User: The target is the group-specific protein from the Bacillus cereus group.

Target sequence: MYQLEYRLRDETPIYHFKQMEIGQIFAHRTTNHHILDGKTYTSISVAVEDDLFVIYVDPSYTSLPNEIYTYKTPHVELHLESPFSSILIDTIDCVNFTNLQMYMGTDYFNWKEKTYTVKDSVVDVGRGVYMLIIDETM

Starting nanobody, numbered sequentially: EVQLVESGGGLVQPGGSLRLSCTASGMLFGVIRMGWYRQAPGNQRELAATILASGTTDYADSVKGRFTISRDKNTVYLQMNSLKPEDTAVYYCHLVRRIGRSSSVDYWGQGTQVTVSS

Modelled complex:
Amino acid sequence: MYQLEYRLRDETPIYHFKQMEIGQIFAHRTTNHHILDGKTYTSISVAVEDDLFVIYVDPSYTSLPNEIYTYKTPHVELHLESPFSSILIDTIDCVNFTNLQMYMGTDYFNWKEKTYTVKDSVVDVGRGVYMLIIDETM
Amino acid sequence: EVQLVESGGGLVQPGGSLRLSCTASGMLFGVIRMGWYRQAPGNQRELAATILASGTTDYADSVKGRFTISRDKNTVYLQMNSLKPEDTAVYYCHLVRRIGRSSSVDYWGQGTQVTVSS
Repeated sequence: MYQLEYRLRDETPIYHFKQMEIGQIFAHRTTNHHILDGKTYTSISVAVEDDLFVIYVDPSYTSLPNEIYTYKTPHVELHLESPFSSILIDTIDCVNFTNLQMYMGTDYFNWKEKTYTVKDSVVDVGRGVYMLIIDETM
Repeated sequence: EVQLVESGGGLVQPGGSLRLSCTASGMLFGVIRMGWYRQAPGNQRELAATILASGTTDYADSVKGRFTISRDKNTVYLQMNSLKPEDTAVYYCHLVRRIGRSSSVDYWGQGTQVTVSS
């Protein structure tokens, strides 16, 4: 188990997780936007300080979904981007965070015989879910 | 993809007021800044007002004290009071979102005309 801390640019810590699996830490560190306790942030940089993993963030606006599902196992939600919204089209039930983190850093992936381009990523800590904002590859 | 829809422009007499609105389409991800730029005929586009995700605002010296920027979720407003002929311009909504740790994308509205004349 490892520790992960979120900080603002001025080094102010805003969130600290004392026990994370390494796969979950990497999933957070490769995710662009973070929803933490109803507030939204965007990644600036990542660092390691001895045994502490750090994510530096700025405050940001990220639309909060109306979804209320929470997950007991590692899950990725697939949100298809459209001009006026994004639509949850599927979820991926990952065996563990090692498998989950493999999705959170990819630019393209095949899923159910279609290829998707990853446009963005969000972690929603309150729902325990990792979201990919995707578009169909032409 | 983010689309910005502006409203609230028009013709007004000197000393008058207008309120511009700009709504970003759909769900937003990683927006760090929204604002208003303006462009008068023959001039370059210039910043009028910005608001950061933190709520911090900034204004061009020429509009300080007369213009107020505010934000409610996906919508940014520009309240323009004590309007002068030199405020005549096309006003453009501007949005910046982070798309990676070192990358961002700028989005622009199509503009709304503000004309201040007697």

Model: All structures and binding outcomes here are computed predictions, not experimental measurements.

User: If we change F to E at position 29, V to I at 31 and R to Q at 97, do we lose affinity?

Model: No, predicted affinity is about the same, but in a different pose, so the starting design remains the running best. Binder F29's packing on target T62, V122 and I133 disappears, as does R97's salt bridge with target D120. Position 31 moves from target Y61 to M138.

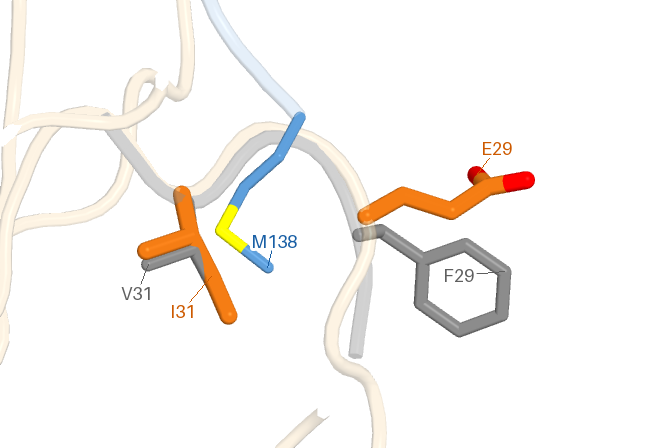
F to E at 29 and V to I at 31 near target M138, with the old binder overlaid on the new pose (old side chains gray, new orange, target blue). Each close-up shows one of several predicted models, with close polar atoms joined by dashes; some don't hold up in repeat predictions, and the text doesn't count them.

User: Does binding improve with G to D at position 26, L to W at 28 and G to D at 100?

Model: No, predicted binding declines sharply, and no reliable pose emerges. Before these replacements, L28's backbone hydrogen-bonds to target S63, and both glycines only graze the target. Larger side chains may not fit there.

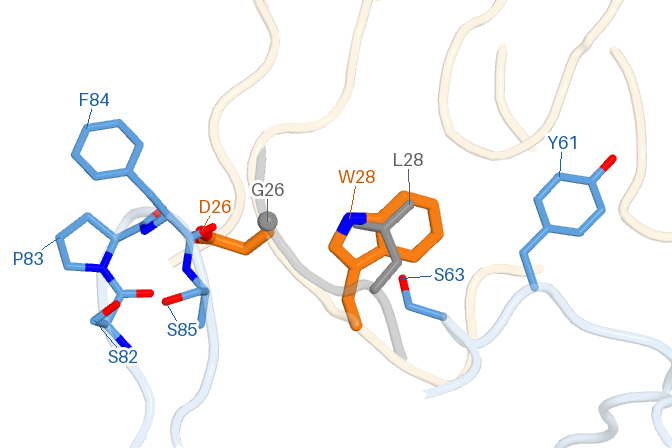
L to W at 28 and G to D at 26, overlaid on the earlier pose near target Y61, S63 and F84.

User: Is binding lower or higher after M to V at position 27 and G to T at 100?

Model: Much lower in the prediction, again without a convincing pose. Valine may be too short to copy M27's packing on target S63 and P65, or the loop may need G100's flexibility.

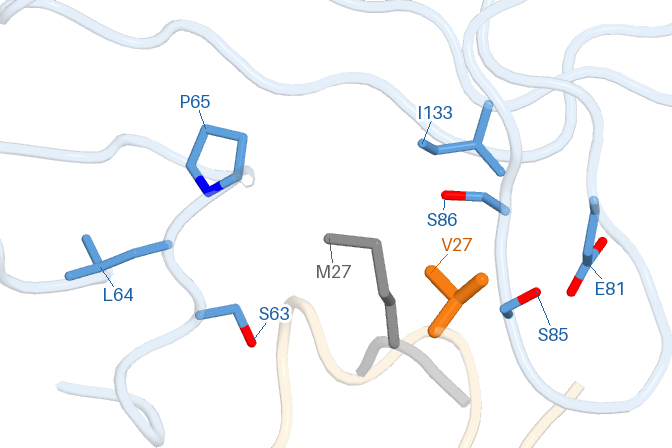
M to V at 27 near target S63 and P65.

User: Do we lose affinity with F to I at position 29, R to K at 98 and I to R at 99?

Model: No, the predicted gain is large, making this the running best. I29 keeps target T62 and I133 and trades V122 for H33, so a branched aliphatic chain may fit better than a ring. K98 still rests on target T42, losing arginine's D58 salt bridge and H33 hydrogen bond but also its like-charge encounter with R9. R99 only brushes target K119. No single replacement can take the credit.

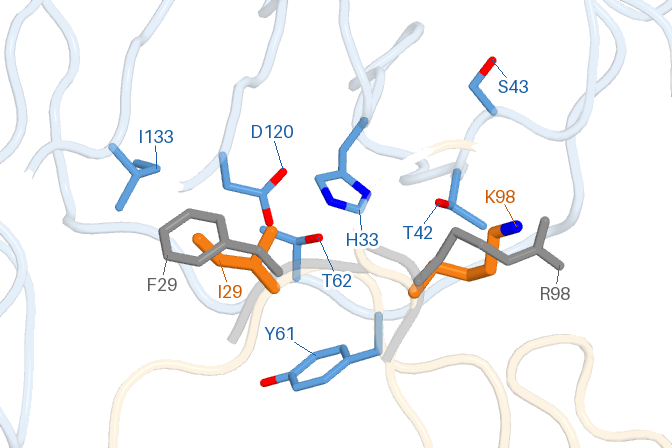
F to I at 29 and R to K at 98 near target H33, T42, T62 and I133.

User: Compared with the running best, do L to W at position 28 and V to Q at 31 improve binding?

Model: No, modelled binding is far weaker, with no trustworthy pose. L28 and V31 pair backbones with target S63 and Y61 respectively, and L28 also lies against Y61. A bulky or polar newcomer could upset that pairing.

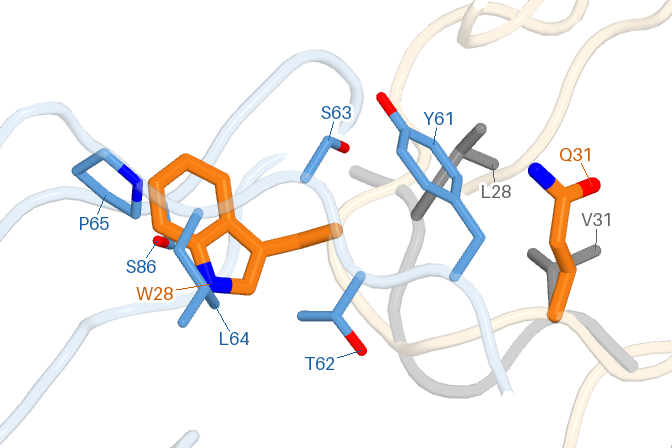
L to W at 28 and V to Q at 31, overlaid on the earlier pose near target Y61 and S63.

User: Is binding lower or higher after G to H at position 30 and R to N at 97?

Model: Far lower, as computed, and the pose is uncertain. G30's backbone hydrogen-bonds to target Y61 and T62, perhaps leaving no room for histidine. Neutral asparagine also cannot reproduce R97's salt bridge with target D120.

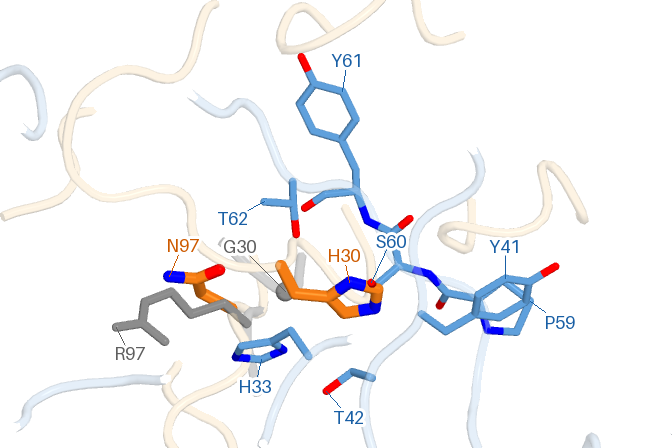
G to H at 30 and R to N at 97, overlaid on the earlier pose near target Y61 and T62.

User: If we change I to F at position 29 and R to L at 33, do we lose affinity?

Model: Yes, predicted affinity falls. F29 keeps target T62 and I133 but misses H33, and binder M27 slips off target I133. Position 33 has no lasting contact either way, which makes the ring the likelier cause.

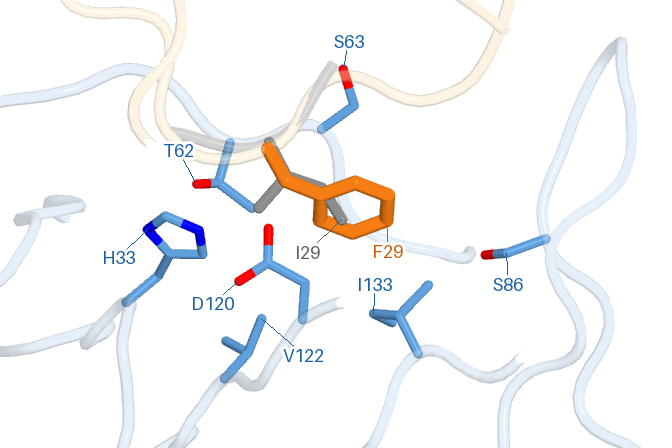
I to F at 29 near target H33, T62 and I133.

User: Does binding improve with L to F at position 28, I to D at 29 and R to V at 99?

Model: No, it is expected to drop steeply, with no dependable pose. Aspartate would put a charge where I29 packs on target H33, T62 and I133, which is probably costly, though the other replacements may contribute.

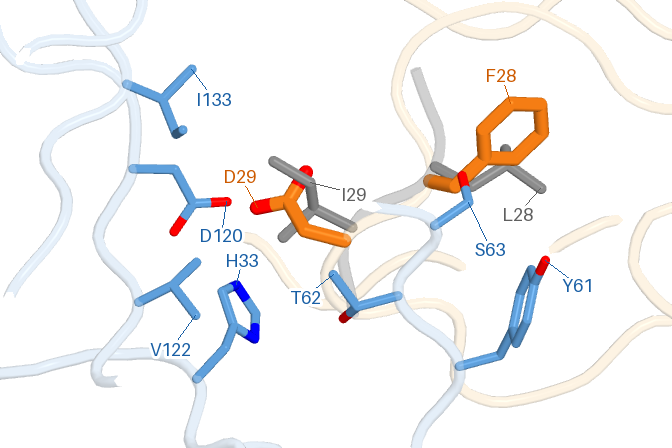
I to D at 29 and L to F at 28, overlaid on the earlier pose near target Y61, T62 and I133.

User: Is binding lower or higher after I to F at position 29, L to S at 52 and K to R at 98?

Model: Lower, by prediction. F29 reaches target V122 but again misses H33. Position 98 stays on target T42, and position 52 makes no stable contact before or after. Two declines sharing F29 suggest isoleucine fits better.

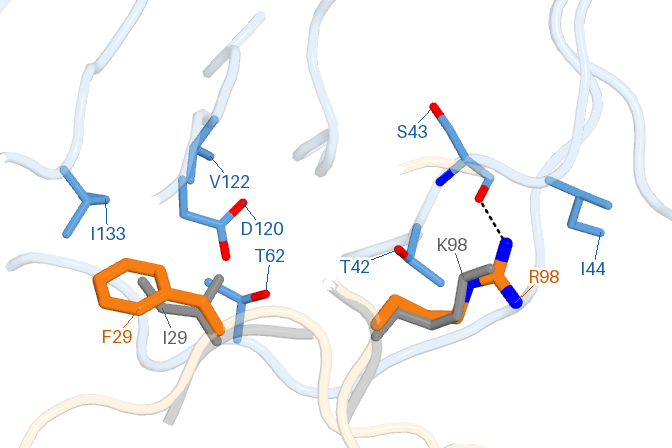
I to F at 29 and K to R at 98 near target T42, T62 and V122.

User: Do we lose affinity with V to I at position 31 and K to R at 98?

Model: No, we gain predicted affinity, and this becomes the running best. I31 keeps the backbone bond to target Y61 and adds packing on it, plausibly through its extra carbon. R98 stays on target T42 and regains its H33 hydrogen bond, despite approaching positively charged R9.

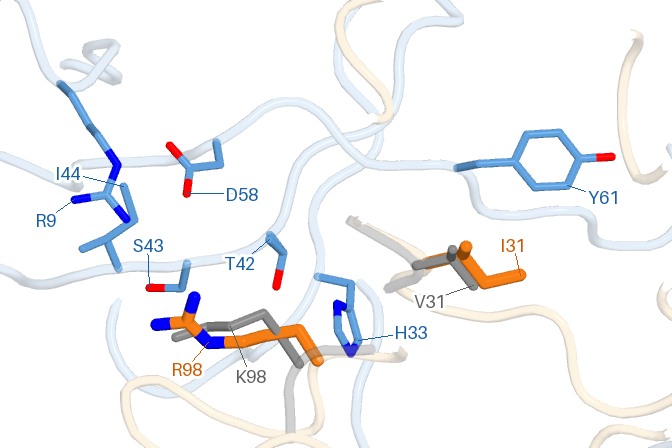
K to R at 98 and V to I at 31 near target R9, H33, T42 and Y61.

User: Does binding improve with R to E at position 33, S to G at 103 and S to T at 104?

Model: Yes, modelled binding improves, and all three carry forward. None of these positions holds a target contact before or after, so the effect looks indirect. CDR3 may settle differently: R98 now hydrogen-bonds to target S43's backbone, and G100's backbone to target T42.

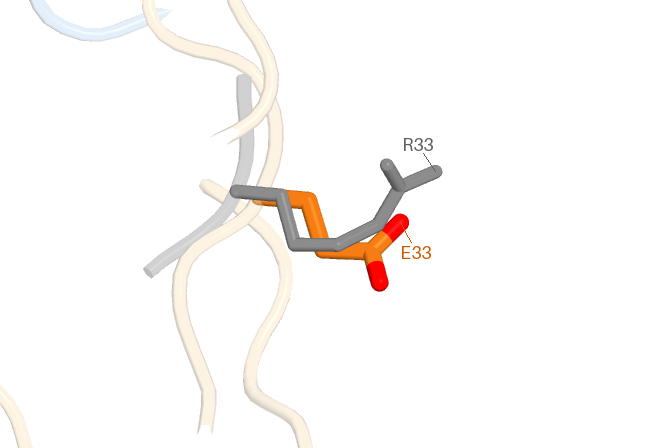
R to E at 33, with no target residue close enough to draw.

User: Is binding lower or higher after I to Y at position 29 and S to V at 54?

Model: Predicted binding is much lower. Y29 gives up target L64 and reaches V122 and D120, while binder R97 loses its salt bridge to that aspartate, possibly crowded out by the ring. Position 54 stays against target P59.

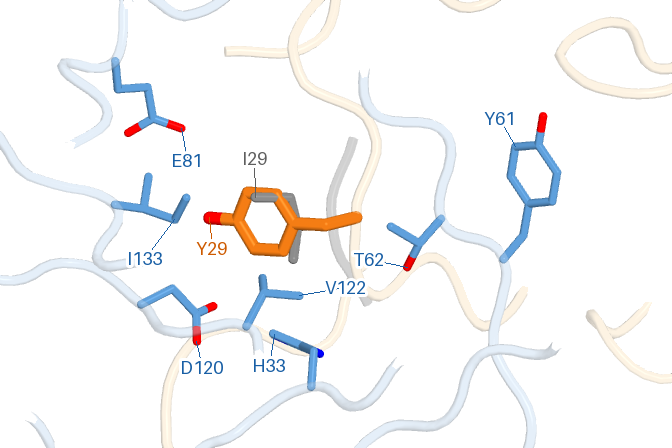
I to Y at 29 near target H33, D120 and V122.

User: If we change I to F at position 29, R to I at 99 and G to S at 103, do we lose affinity?

Model: Yes, the computed loss is large, and no credible pose remains. These reversals remove I29, which packs on target H33, T62, L64 and I133, and R99, which by now hydrogen-bonds to target K119's backbone. Isoleucine's side chain cannot make that bond.

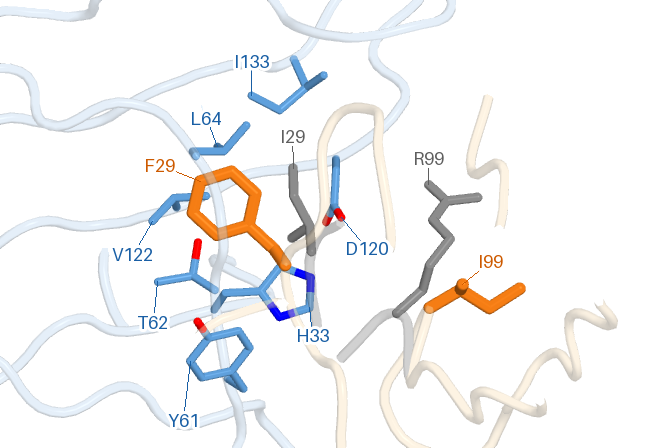
I to F at 29 and R to I at 99 near target H33, T62 and D120.

User: Does binding improve with I to F at position 29, I to V at 31 and R to I at 99?

Model: No, predicted binding declines greatly. F29 loses target H33 and L64, I99 lets go of target K119, and CDR3's hydrogen bonds to target T42 and S43 vanish. V31 keeps its contacts with target Y61, so it seems the least harmful.

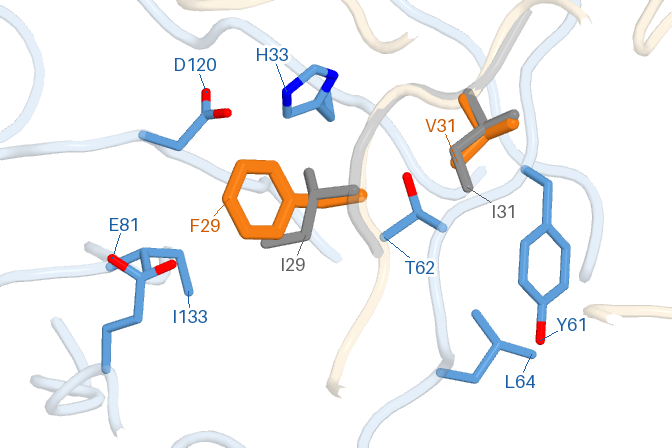
I to F at 29 and I to V at 31 near target H33, Y61 and L64.

User: Is binding lower or higher after I to S at position 29, I to M at 31 and R to F at 99?

Model: Far lower in the model, with no settled pose. Small, polar serine is unlikely to fill I29's site by target L64 and I133, and phenylalanine cannot supply R99's hydrogen bond. Methionine's effect at target Y61 is unclear.

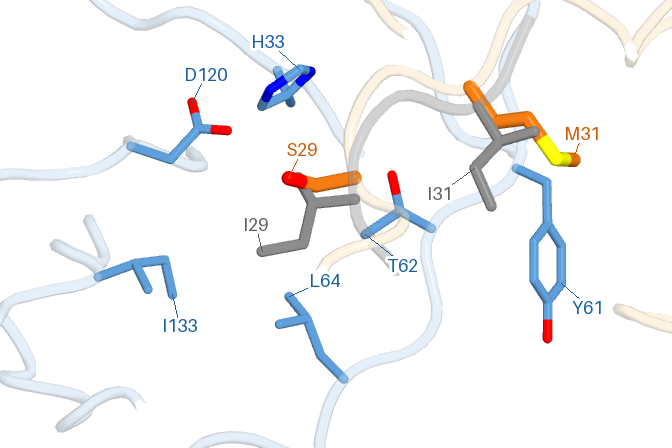
I to S at 29 and I to M at 31, overlaid on the earlier pose near target Y61 and I133.

User: Do we lose affinity with I to F at position 31, S to F at 54 and R to W at 101?

Model: Yes, predicted affinity drops heavily, and the pose is unreliable. I31 lies on target Y61, S54 on P59, and R101 along the I44 to V46 strand. Rigid rings may be too bulky at any of these sites.

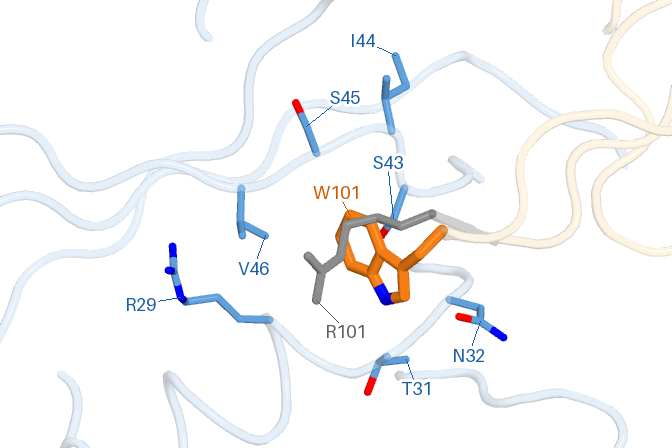
R to W at 101 near target I44, S45 and V46.

User: Does binding improve with I to V at position 29 and R to N at 99?

Model: No, it is predicted to be much weaker, without a well-defined pose. Both side chains shorten, so valine may underfill the site by target I133, and asparagine may fall short of target K119.

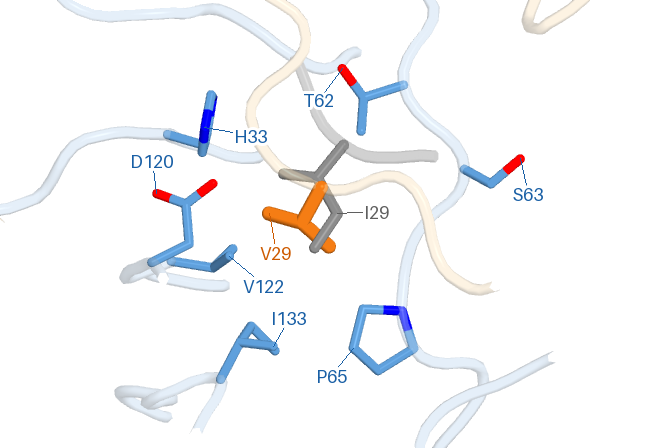
I to V at 29 near target H33, T62 and I133.

User: Is binding lower or higher after S to N at position 54, G to W at 100 and R to K at 101?

Model: Much lower, as modelled. N54 stays on target P59, but W100 trades glycine's backbone bond to target T42 for packing on N32 and K119 to S121. K101 leaves the target's I44 to V46 strand for a salt bridge with D107, and R99 loses its hydrogen bond. The new contacts apparently cannot make up for the displaced loop.

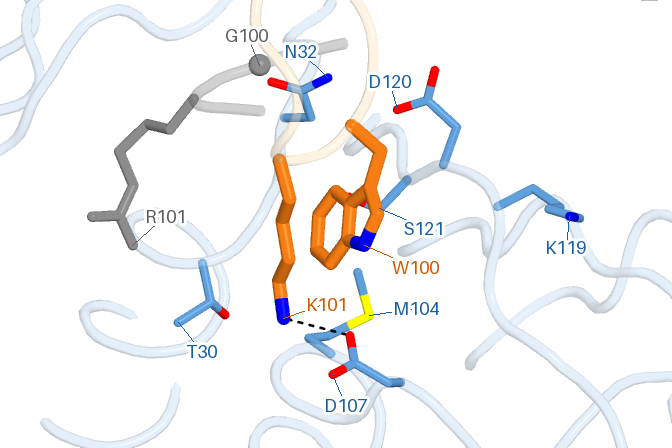
G to W at 100 and R to K at 101 near target N32, D107 and K119, with the old binder overlaid on the new pose.

User: Which design is best overall, and what does this target want?

Model: The round 11 design, predicted to bind far better than the start, with a confident pose. It differs by I29, I31, E33, R99, G103 and T104.

Final sequence: EVQLVESGGGLVQPGGSLRLSCTASGMLIGIIEMGWYRQAPGNQRELAATILASGTTDYADSVKGRFTISRDKNTVYLQMNSLKPEDTAVYYCHLVRRRGRSGTVDYWGQGTQVTVSS

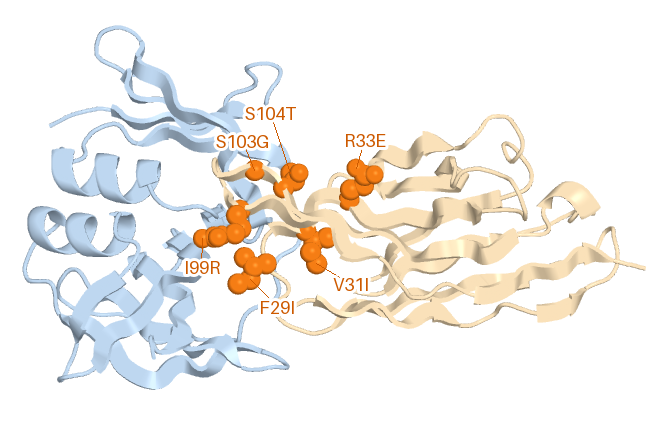
The final complex, target pale blue and binder pale orange, with side chains that differ from the start as orange spheres.

In CDR1, the predictions favor L28, G30 and I31 pairing backbones with the target's Y61 to S63 loop, with aliphatic side chains at 28 and 31 against Y61. Isoleucine at 29 suits the site formed by target H33, T62, L64 and I133.

In CDR3, they favor long arginines around a glycine: R97 salt-bridging target D120, R98 and G100 hydrogen-bonding to target S43 and T42, R99 reaching target K119's backbone, and R101 lying along target I44 to V46.

They disfavor rings at 28, 29 and 31, smaller residues in place of I29 or R99, and replacing G30 or G100. Since every round combines replacements, each single-position preference is an inference.